# Reshaping a minibinder against Csm2, change by change

The target, the CRISPR protein Csm2 from Oribacterium sp. oral taxon 078: MADMKMNNGEKNYRKNPEQNSYGRTGQQEVHRNIDVKNYVDEAEKVIKALIERKSKKNMISTSKLRNLLSMSSDIYNEILMEKGSSLSKTIEAKICYMRVRFYYEAGREESVKAFLNEADAFEQIKKIEGSREKFFFFHHYLESLVAFHRYYVEKND

The starting design, an 89-residue minibinder: MNEKELAILLLAYYVMKAAREPIDEEEKEEEIKEFAELFAEKVGIEKDDAENLVKQLFEAFKALPPSEQEEMLEEFEEDIEEEEKEKKQ

Predicted structure:
Amino acid sequence: MADMKMNNGEKNYRKNPEQNSYGRTGQQEVHRNIDVKNYVDEAEKVIKALIERKSKKNMISTSKLRNLLSMSSDIYNEILMEKGSSLSKTIEAKICYMRVRFYYEAGREESVKAFLNEADAFEQIKKIEGSREKFFFFHHYLESLVAFHRYYVEKND
Amino acid sequence: MNEKELAILLLAYYVMKAAREPIDEEEKEEEIKEFAELFAEKVGIEKDDAENLVKQLFEAFKALPPSEQEEMLEEFEEDIEEEEKEKKQ
């Protein structure tokens, strides 16, 4: 009786909380159509949406956010040293690794998970599909997220 | 505990190791689906998203020259060892 903390129904209880159940508690799926014209505005909306949440404890820290950006920046700098308009297989593998690392970081910390979900980051990474141009859009989107976090969150503690 | 994040690293590592094996297309599809089911379970994401990730990792890694494959595997091994040390204290 005292262990009855069940708030969910019958659907697919406890064993494998797959179907976006417990790992995403308290959050809705967010989908964003990001392009060269709107990505800055979308980044601002992400940060403002995170601020509007009732729990300050779920705001991603500056250090964790910069860690995510660092992984993308390392790839970005490598792409600048390559020639051509498409990404090499080495870069594509590193983007896959970054995607795995983003899942790993989300698993470690609910605030990172909330951030990545609000930003729709995994869908943006999936859309890169070996395109140099699309990786640049993703990277600049992430830079914008950091900038707005610095402006709205870091400065206003 | 740290079982979820360690599992994510281990699954990605084993996908890469499997990509190095000489297997035909049918066996490849079966292994991708099996890895994707485990990944979806451990991460808590849709099976289609997990399948997309596992397939991309498998194919991108397989396309690397052997020396780069080895370097990437070594990086994962180091990350896994660090996670095990930091979390099993």
């Amino acid at each position: 009786m005292a262990d009855m903390k069940m708030n969910n129904g019958e659907k697919n209880y406890r064993k494998n909380p797959e179907q976006n159940s417990y790992g995403r508690t308290g959050q809705q799926e967010v989908h964003r159509n990001i392009d060269v014209k709107n990505y800055v505005d979308e980044a601002e909306k992400v940060i403002k949406a995170l601020i509007e949440r009732k729990s300050k404890k779920n705001m991603i820290s500056t250090s964790k956010l910069r860690n995510l950006l660092s992984m993308s920046s390392d790839i970005y700098n490598e792409i600048l040293m390559e020639k051509g308009s498409s990404l090499s297989k080495t870069i594509e593998a590193k983007i896959c690794y970054m995607r795995v690392r983003f899942y790993y970081e989300a698993g470690r910390e609910e605030s990172v998970k909330a951030f990545l979900n609000e930003a729709d980051a995994f869908e943006q990474i999936k859309k890169i599909e070996g395109s140099r141009e699309k990786f640049f859009f993703f990277h600049h989107y992430l830079e914008s997220l950091v900038a707005f976090h610095r402006y709205y969150v870091e400065k206003n503690d | 505990m740290n079982e979820k994040e360690l599992a994510i690293l281990l699954l990605a590592y084993y996908v890469m190791k499997a990509a190095r094996e000489p297997i035909d297309e049918e066996e490849k599809e079966e292994e991708i689906k099996e890895f994707a089911e485990l990944f979806a379970e451990k991460v808590g994401i849709e099976k289609d998203d997990a399948e997309n990730l596992v397939k991309q990792l498998f194919e991108a890694f397989k396309a690397l020259p052997p020396s780069e494959q080895e370097e990437m595997l070594e990086e994962f091994e180091e990350d896994i060892e660090e996670e095990e040390k930091e979390k099993k204290q």

The site was a largely helical face of Csm2, running from Lys89 past Ala93, Tyr97, Val100, Tyr103 and Tyr104 to Arg108, with Arg99, Arg101, Lys113 and Lys126 adding positive charge. Nothing here was made or tested, and all structures and binding effects are computed. Each step was built on, and compared with, the best design so far, called the working design.

## Step 1: A60P + L64F

The binder's Ala60, in helix 3, rested against the target's Ala93, and Leu64, in the next loop, touched Thr90 and Ala93. I read the prediction for A60P + L64F as a large loss for binding. The complex could not be modelled reliably. Proline may have disrupted the helix, or phenylalanine crowded the surface.

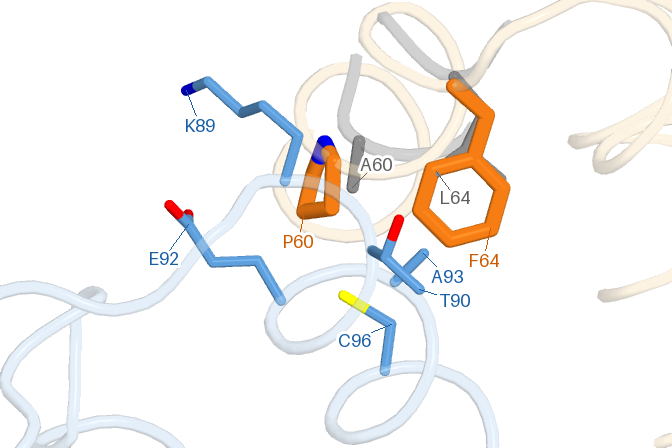
A60P + L64F laid onto the earlier pose near Thr90 and Ala93, with old side chains gray, new ones orange and target residues blue. These views use one predicted model apiece and draw its polar contacts as dashes; some don't hold up in repeat predictions, and the text doesn't count them.

## Step 2: V43I + L64F

V43I enlarged a helix 2 residue touching the target's Tyr103, while L64F again replaced the leucine on Thr90 and Ala93. The computed verdict was far worse, with no dependable binding arrangement. Phe64 was common to both steps, which made it a suspect, but it was never tried alone.

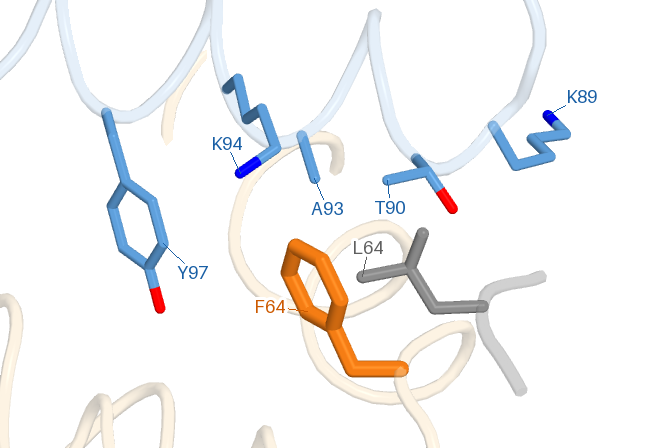
L64F near the target's Thr90, Ala93 and Tyr97.

## Step 3: I45Y

The binder's Ile45 sat in a loop against the target's Tyr103. With I45Y, predicted affinity was badly compromised. The model found no convincing placement for the binder, so only a guess is possible: a long aromatic side chain may have fitted these surroundings less well than compact isoleucine.

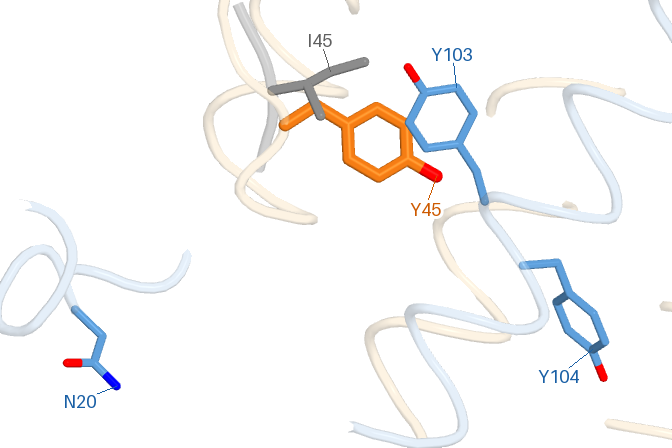
I45Y beside the target's Tyr103 and Tyr104.

## Step 4: L53G

Leu53, in the binder's helix 3, lay across the target's Arg99, Val100 and Tyr103. L53G came out as a large loss for predicted binding, and the docking was uncertain. Glycine removes the whole side chain and favors helices poorly, so it probably both left a gap and loosened the helix.

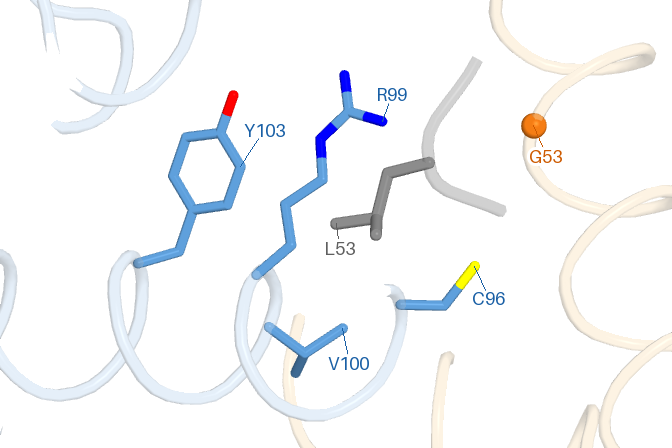
L53G opposite the target's Arg99, Val100 and Tyr103.

## Step 5: I8L + D79T

The binder's Ile8, in helix 1, touched the target's Tyr104. Asp79, in helix 4, hydrogen-bonded to Tyr97 and formed a salt bridge with Arg101. The modelled call on I8L + D79T was worse.

Leu8 reached both Tyr103 and Tyr104, but Thr79 only grazed Tyr97, and the binder's Glu68 stopped packing against Thr90. Losing aspartate's two polar links seems the likelier cost, though the changes were not separated.

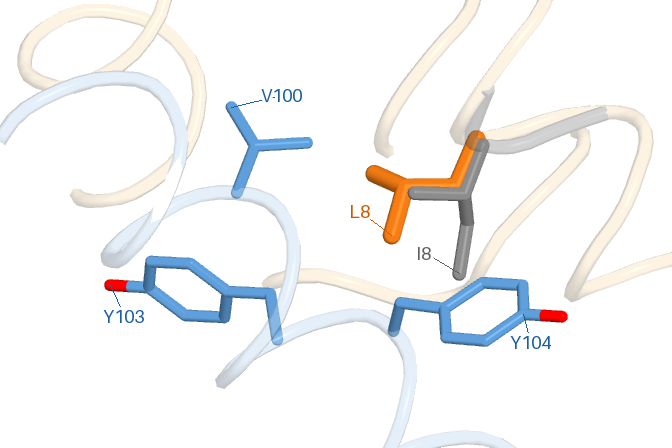
I8L near the target's Tyr103 and Tyr104, with the old binder laid onto the new pose.

## Step 6: F39L + A63S

The binder's Phe39, in helix 2, had no lasting target contact, while Ala63, in helix 3, touched Lys89. F39L + A63S lowered the expected affinity. Leu39 stayed off the target, Ser63 still met Lys89, and Glu68 again lost its packing on Thr90. These contacts explain little; the cost may have lain within the binder's own fold.

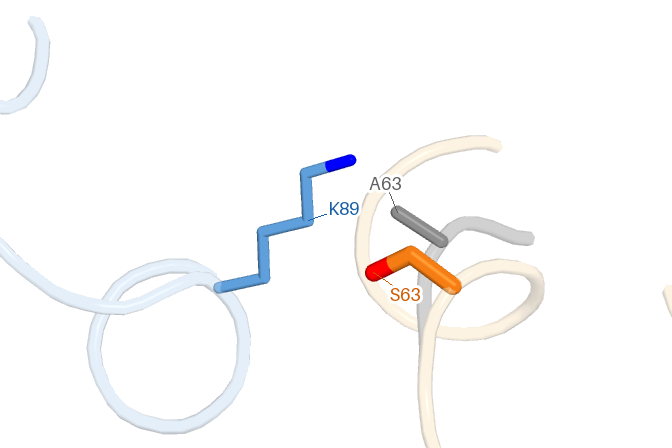
A63S beside the target's Lys89.

## Step 7: A60Q

This time only Ala60, the binder's small contact with the target's Ala93, was replaced. As I read the model, A60Q was a major loss for binding.

Gln60 met Glu92 instead, and the binder shifted, separating its Ala12 from Val100, Ala63 from Lys89 and Leu64 from Thr90. The helices apparently approached too closely here to admit a longer side chain.

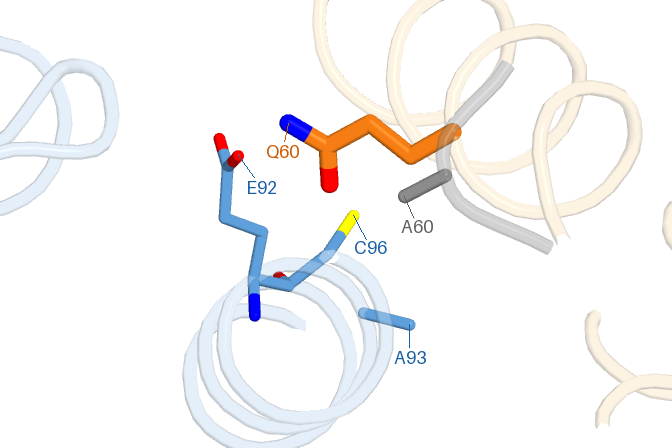
A60Q near the target's Glu92, Ala93 and Cys96.

## Step 8: L9K

Leu9, in the binder's helix 1, leaned on the target's Tyr104. L9K was predicted to be far worse, and it yielded no trustworthy complex. Lysine would put a positive charge into a hydrophobic contact near the target's Arg101, a plausible double penalty.

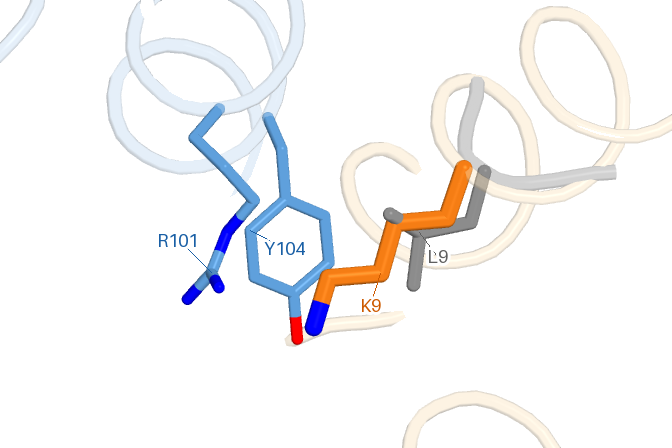
L9K laid onto the earlier pose, near the target's Arg101 and Tyr104.

## Step 9: E5K

The binder's Glu5, in helix 1, packed against the target's Tyr104 and Arg108. Computed affinity for E5K was compromised.

Lys5 kept both contacts and added Gly107, but brought its charge close to Arg108. The binder's Glu83 lost its salt bridge to that arginine and its packing on Tyr104, and Glu68 its packing on Thr90. A long, positive side chain probably disturbed the neighboring interactions.

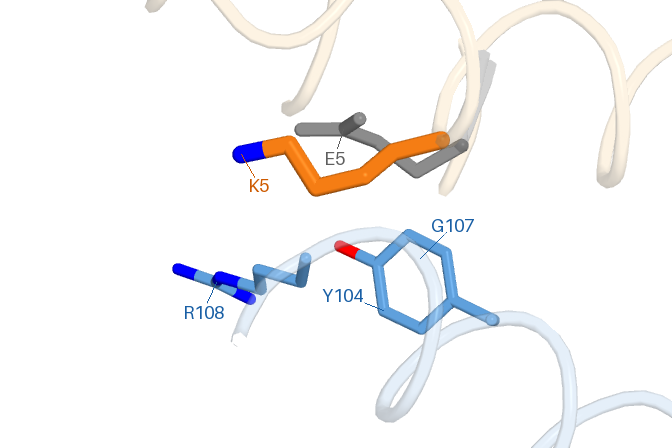
E5K among the target's Tyr104, Gly107 and Arg108.

## Step 10: E5A

The same glutamate, lying against Tyr104 and Arg108, was now shortened. I take E5A as a large predicted gain for binding, and it became the working design.

Ala5 still touched both residues. The binder's Gln56 picked up Cys96, while Val43 left Tyr103, Leu53 left Val100 and Leu64 left Thr90, so extra contacts do not explain the gain. Since alanine beat long side chains of either charge, small size and a strong helix preference may have let helix 1 settle more comfortably.

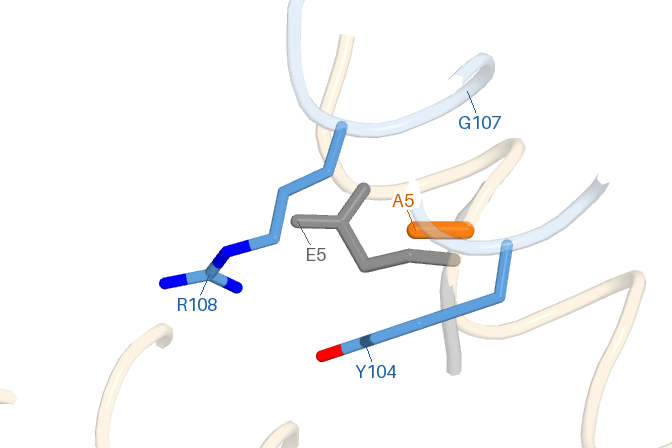
E5A facing the target's Tyr104, Gly107 and Arg108.

## Step 11: G44V + L53K

The binder's loop residue Gly44 had no regular target partner, and Leu53 now touched Arg99 and Tyr103. For G44V + L53K, the computed call was far worse.

The binder moved: Val44 met Thr25, Lys53 retained only Tyr103, and Asn52 lost its hydrogen bond to Arg99 and its contact with Lys126. Lysine is an awkward neighbor for arginine, but valine could also have strained the loop.

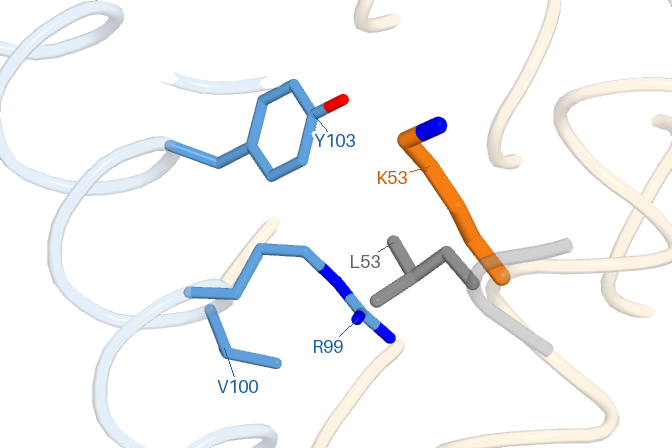
L53K near the target's Arg99, Val100 and Tyr103.

## Step 12: I45Y

The binder's Ile45, still against the target's Tyr103, was changed again, now with Ala5 present. Predicted affinity for I45Y fell sharply.

Tyr45 kept the Tyr103 contact, but helix 4 rearranged its links. Glu68 lost Thr90, and the hydrogen bond to Tyr97 passed from Asp79 to Glu75. In this background, the larger ring may have unsettled distant parts of the interface.

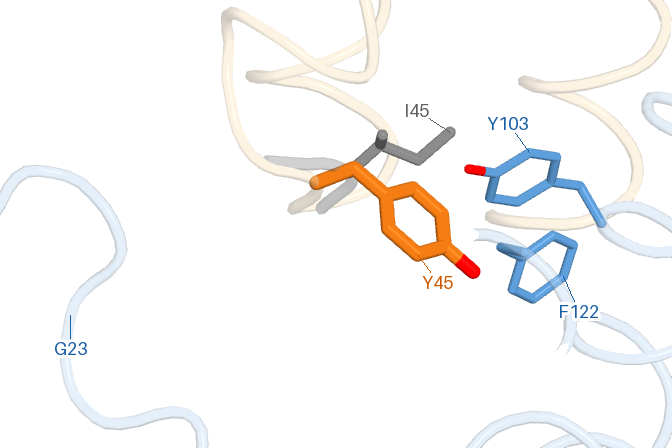
I45Y with the target's Gly23, Tyr103 and Phe122.

## Step 13: D49S

Asp49, in the binder's helix 3, formed a salt bridge with the target's Lys126. To my eye, the model made D49S a loss for binding. Ser49 merely brushed Arg99 and Lys126. Serine is shorter and uncharged, and new contacts from the binder's Lys4 to Gly107 and Leu64 to Thr90 apparently did not make up for the missing bridge.

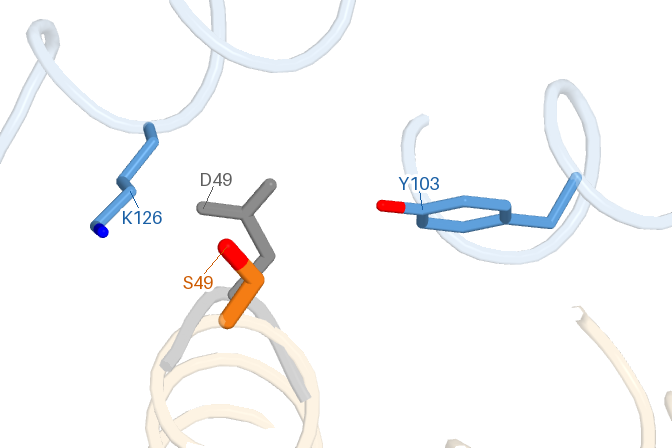
D49S near the target's Tyr103 and Lys126.

## Step 14: K4E + V43G

The binder's Lys4, in helix 1, sat near the like charge of the target's Lys113, while Val43 no longer made a consistent contact. The predicted verdict on K4E + V43G was better, and both changes joined Ala5 in the working design.

Glu4 formed a salt bridge with Lys113, and both it and Ala5 touched Gly107. Gly43 stayed clear of the target. Relieving the repulsion is an appealing explanation, although the glycine's share is unknown.

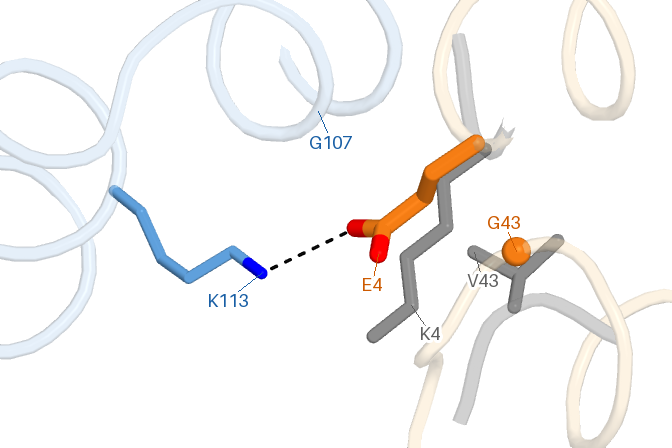
K4E + V43G, shown with the target's Gly107 and Lys113.

## Step 15: I45Y + F76V

The binder's Ile45 touched the target's Tyr103, and Phe76, in helix 4, covered Tyr97 and Val100. With I45Y + F76V, expected affinity was essentially unaltered, so the working design stood.

Tyr45 stayed on Tyr103, while Val76 reached only Tyr97. The binder's Met16 replaced Met72 on Tyr97, and Phe39 gained Tyr103. Tyrosine's earlier penalty thus seemed to depend on context. Gly43 or Val76 may have allowed repacking, but neither was isolated.

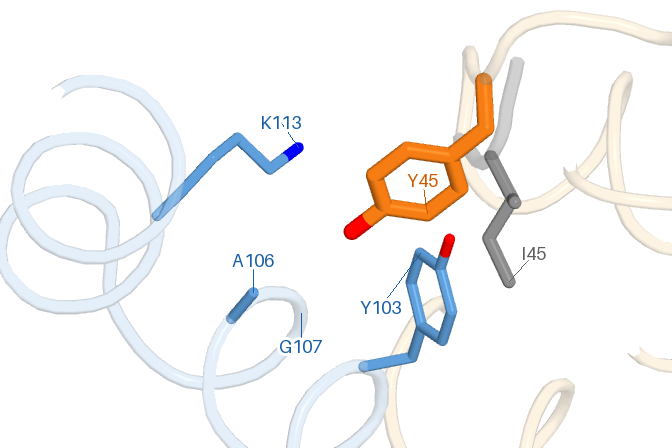
I45Y near the target's Tyr103 and Gly107, with the old binder laid onto the new pose.

## Step 16: E83M

Glu83, in the binder's helix 4, packed against and hydrogen-bonded to the target's Tyr104, and formed a salt bridge with Arg108. I count E83M as a predicted loss for binding.

Met83 preserved only the packing. Elsewhere, Glu4 left Gly107 and Gln56 lost its hydrogen bond to Arg99. Methionine offers similar length without a carboxylate, suggesting that the polar tip mattered.

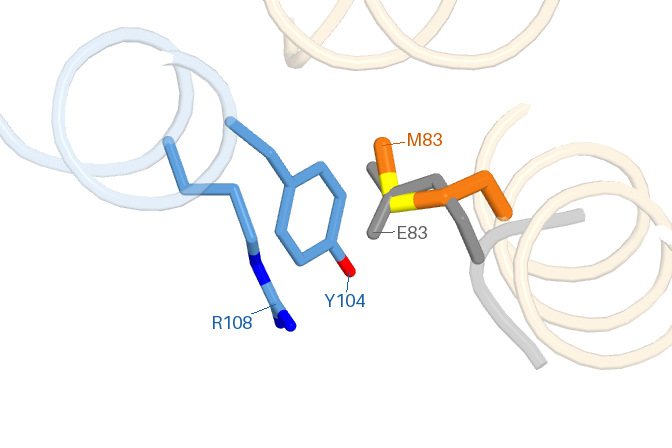
E83M beside the target's Tyr104 and Arg108.

## Step 17: G44V + A60L

The binder's Gly44 lay off the target, and Ala60 remained against Ala93. The modelled call for G44V + A60L was far worse.

Val44 skimmed Tyr103, Leu60 touched Glu92 and Ala93, and Ala63 came off Lys89. Crowding at position 60 would agree with the glutamine result, although Val44 could also have contributed.

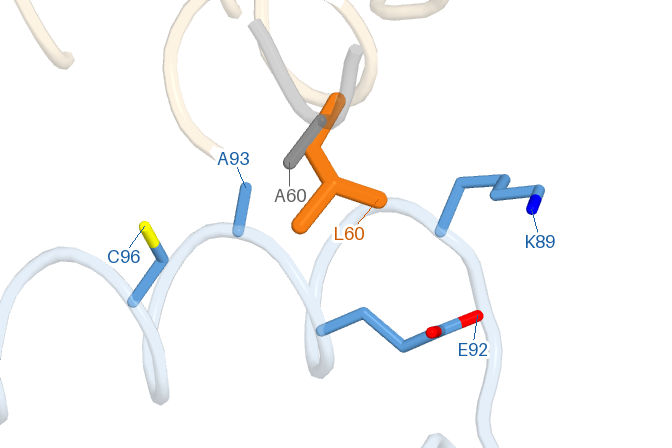
A60L among the target's Lys89, Glu92, Ala93 and Cys96.

## Step 18: E4L + E83D

The binder's Glu4 touched the target's Gly107 and paired with Lys113, while Glu83 engaged Tyr104 and Arg108. E4L + E83D left predicted affinity about the same and was not carried forward.

Leu4 made no lasting contact. Asp83 kept the packing and hydrogen bond to Tyr104 but no longer bridged to Arg108. Both salt bridges therefore looked dispensable in this combination. Perhaps avoiding lysine was what counted at position 4, and the Tyr104 hydrogen bond at position 83.

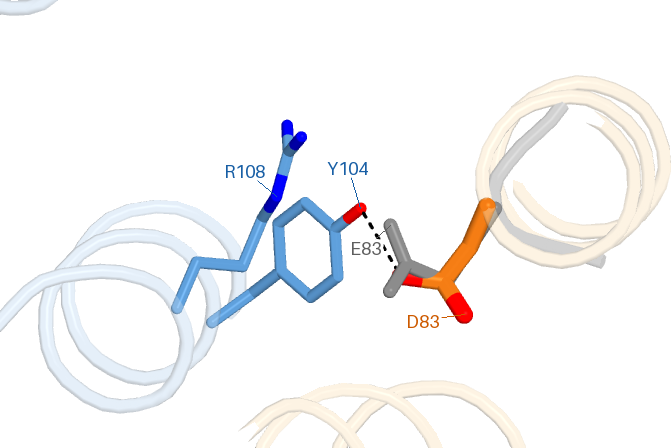
E83D next to the target's Tyr104 and Arg108.

## The design and the site

The best design carried K4E + E5A + V43G. It had a confidently modelled interface and was predicted to bind far better than the start.

Its sequence: MNEEALAILLLAYYVMKAAREPIDEEEKEEEIKEFAELFAEKGGIEKDDAENLVKQLFEAFKALPPSEQEEMLEEFEEDIEEEEKEKKQ

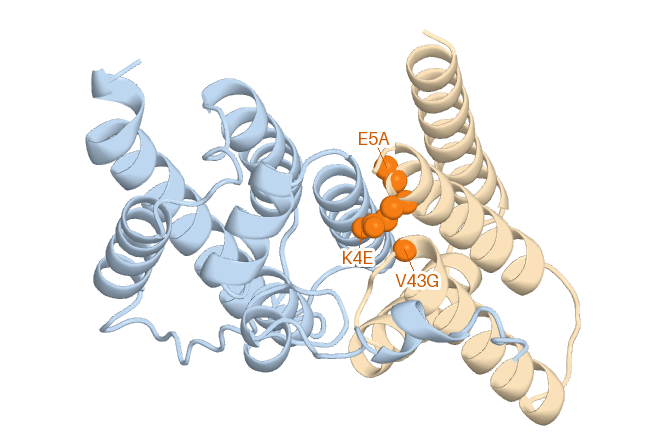
The whole final complex, with the target pale blue, the binder pale orange and side chains that differ from the start as orange spheres.

The predictions favored small side chains at close approaches: binder Ala5 against the target's Tyr104, Gly107 and Arg108, and Ala60 against Ala93. They also favored hydrophobic cover for the target's tyrosines, with Leu9 on Tyr104, Leu53 on Tyr103 and Arg99, and Ile45 on Tyr103. Tyrosine at 45 was tolerated in only one setting.

Around that packing, the models preferred acidic binder residues: Asp49 for Lys126, a carboxylate at 83 that could hydrogen-bond to Tyr104, and probably Asp79 for Tyr97 and Arg101. Glu4 suited Lys113, though its salt bridge did not appear essential.

The predictions argued against lysine at binder positions 5 and 9, and probably 4 and 53, on this already positive face. They also disfavored glycine at 53 and anything tried in place of alanine at 60. Val44 and Phe64 appeared only in poorly performing pairs, so the case against them remained uncertain.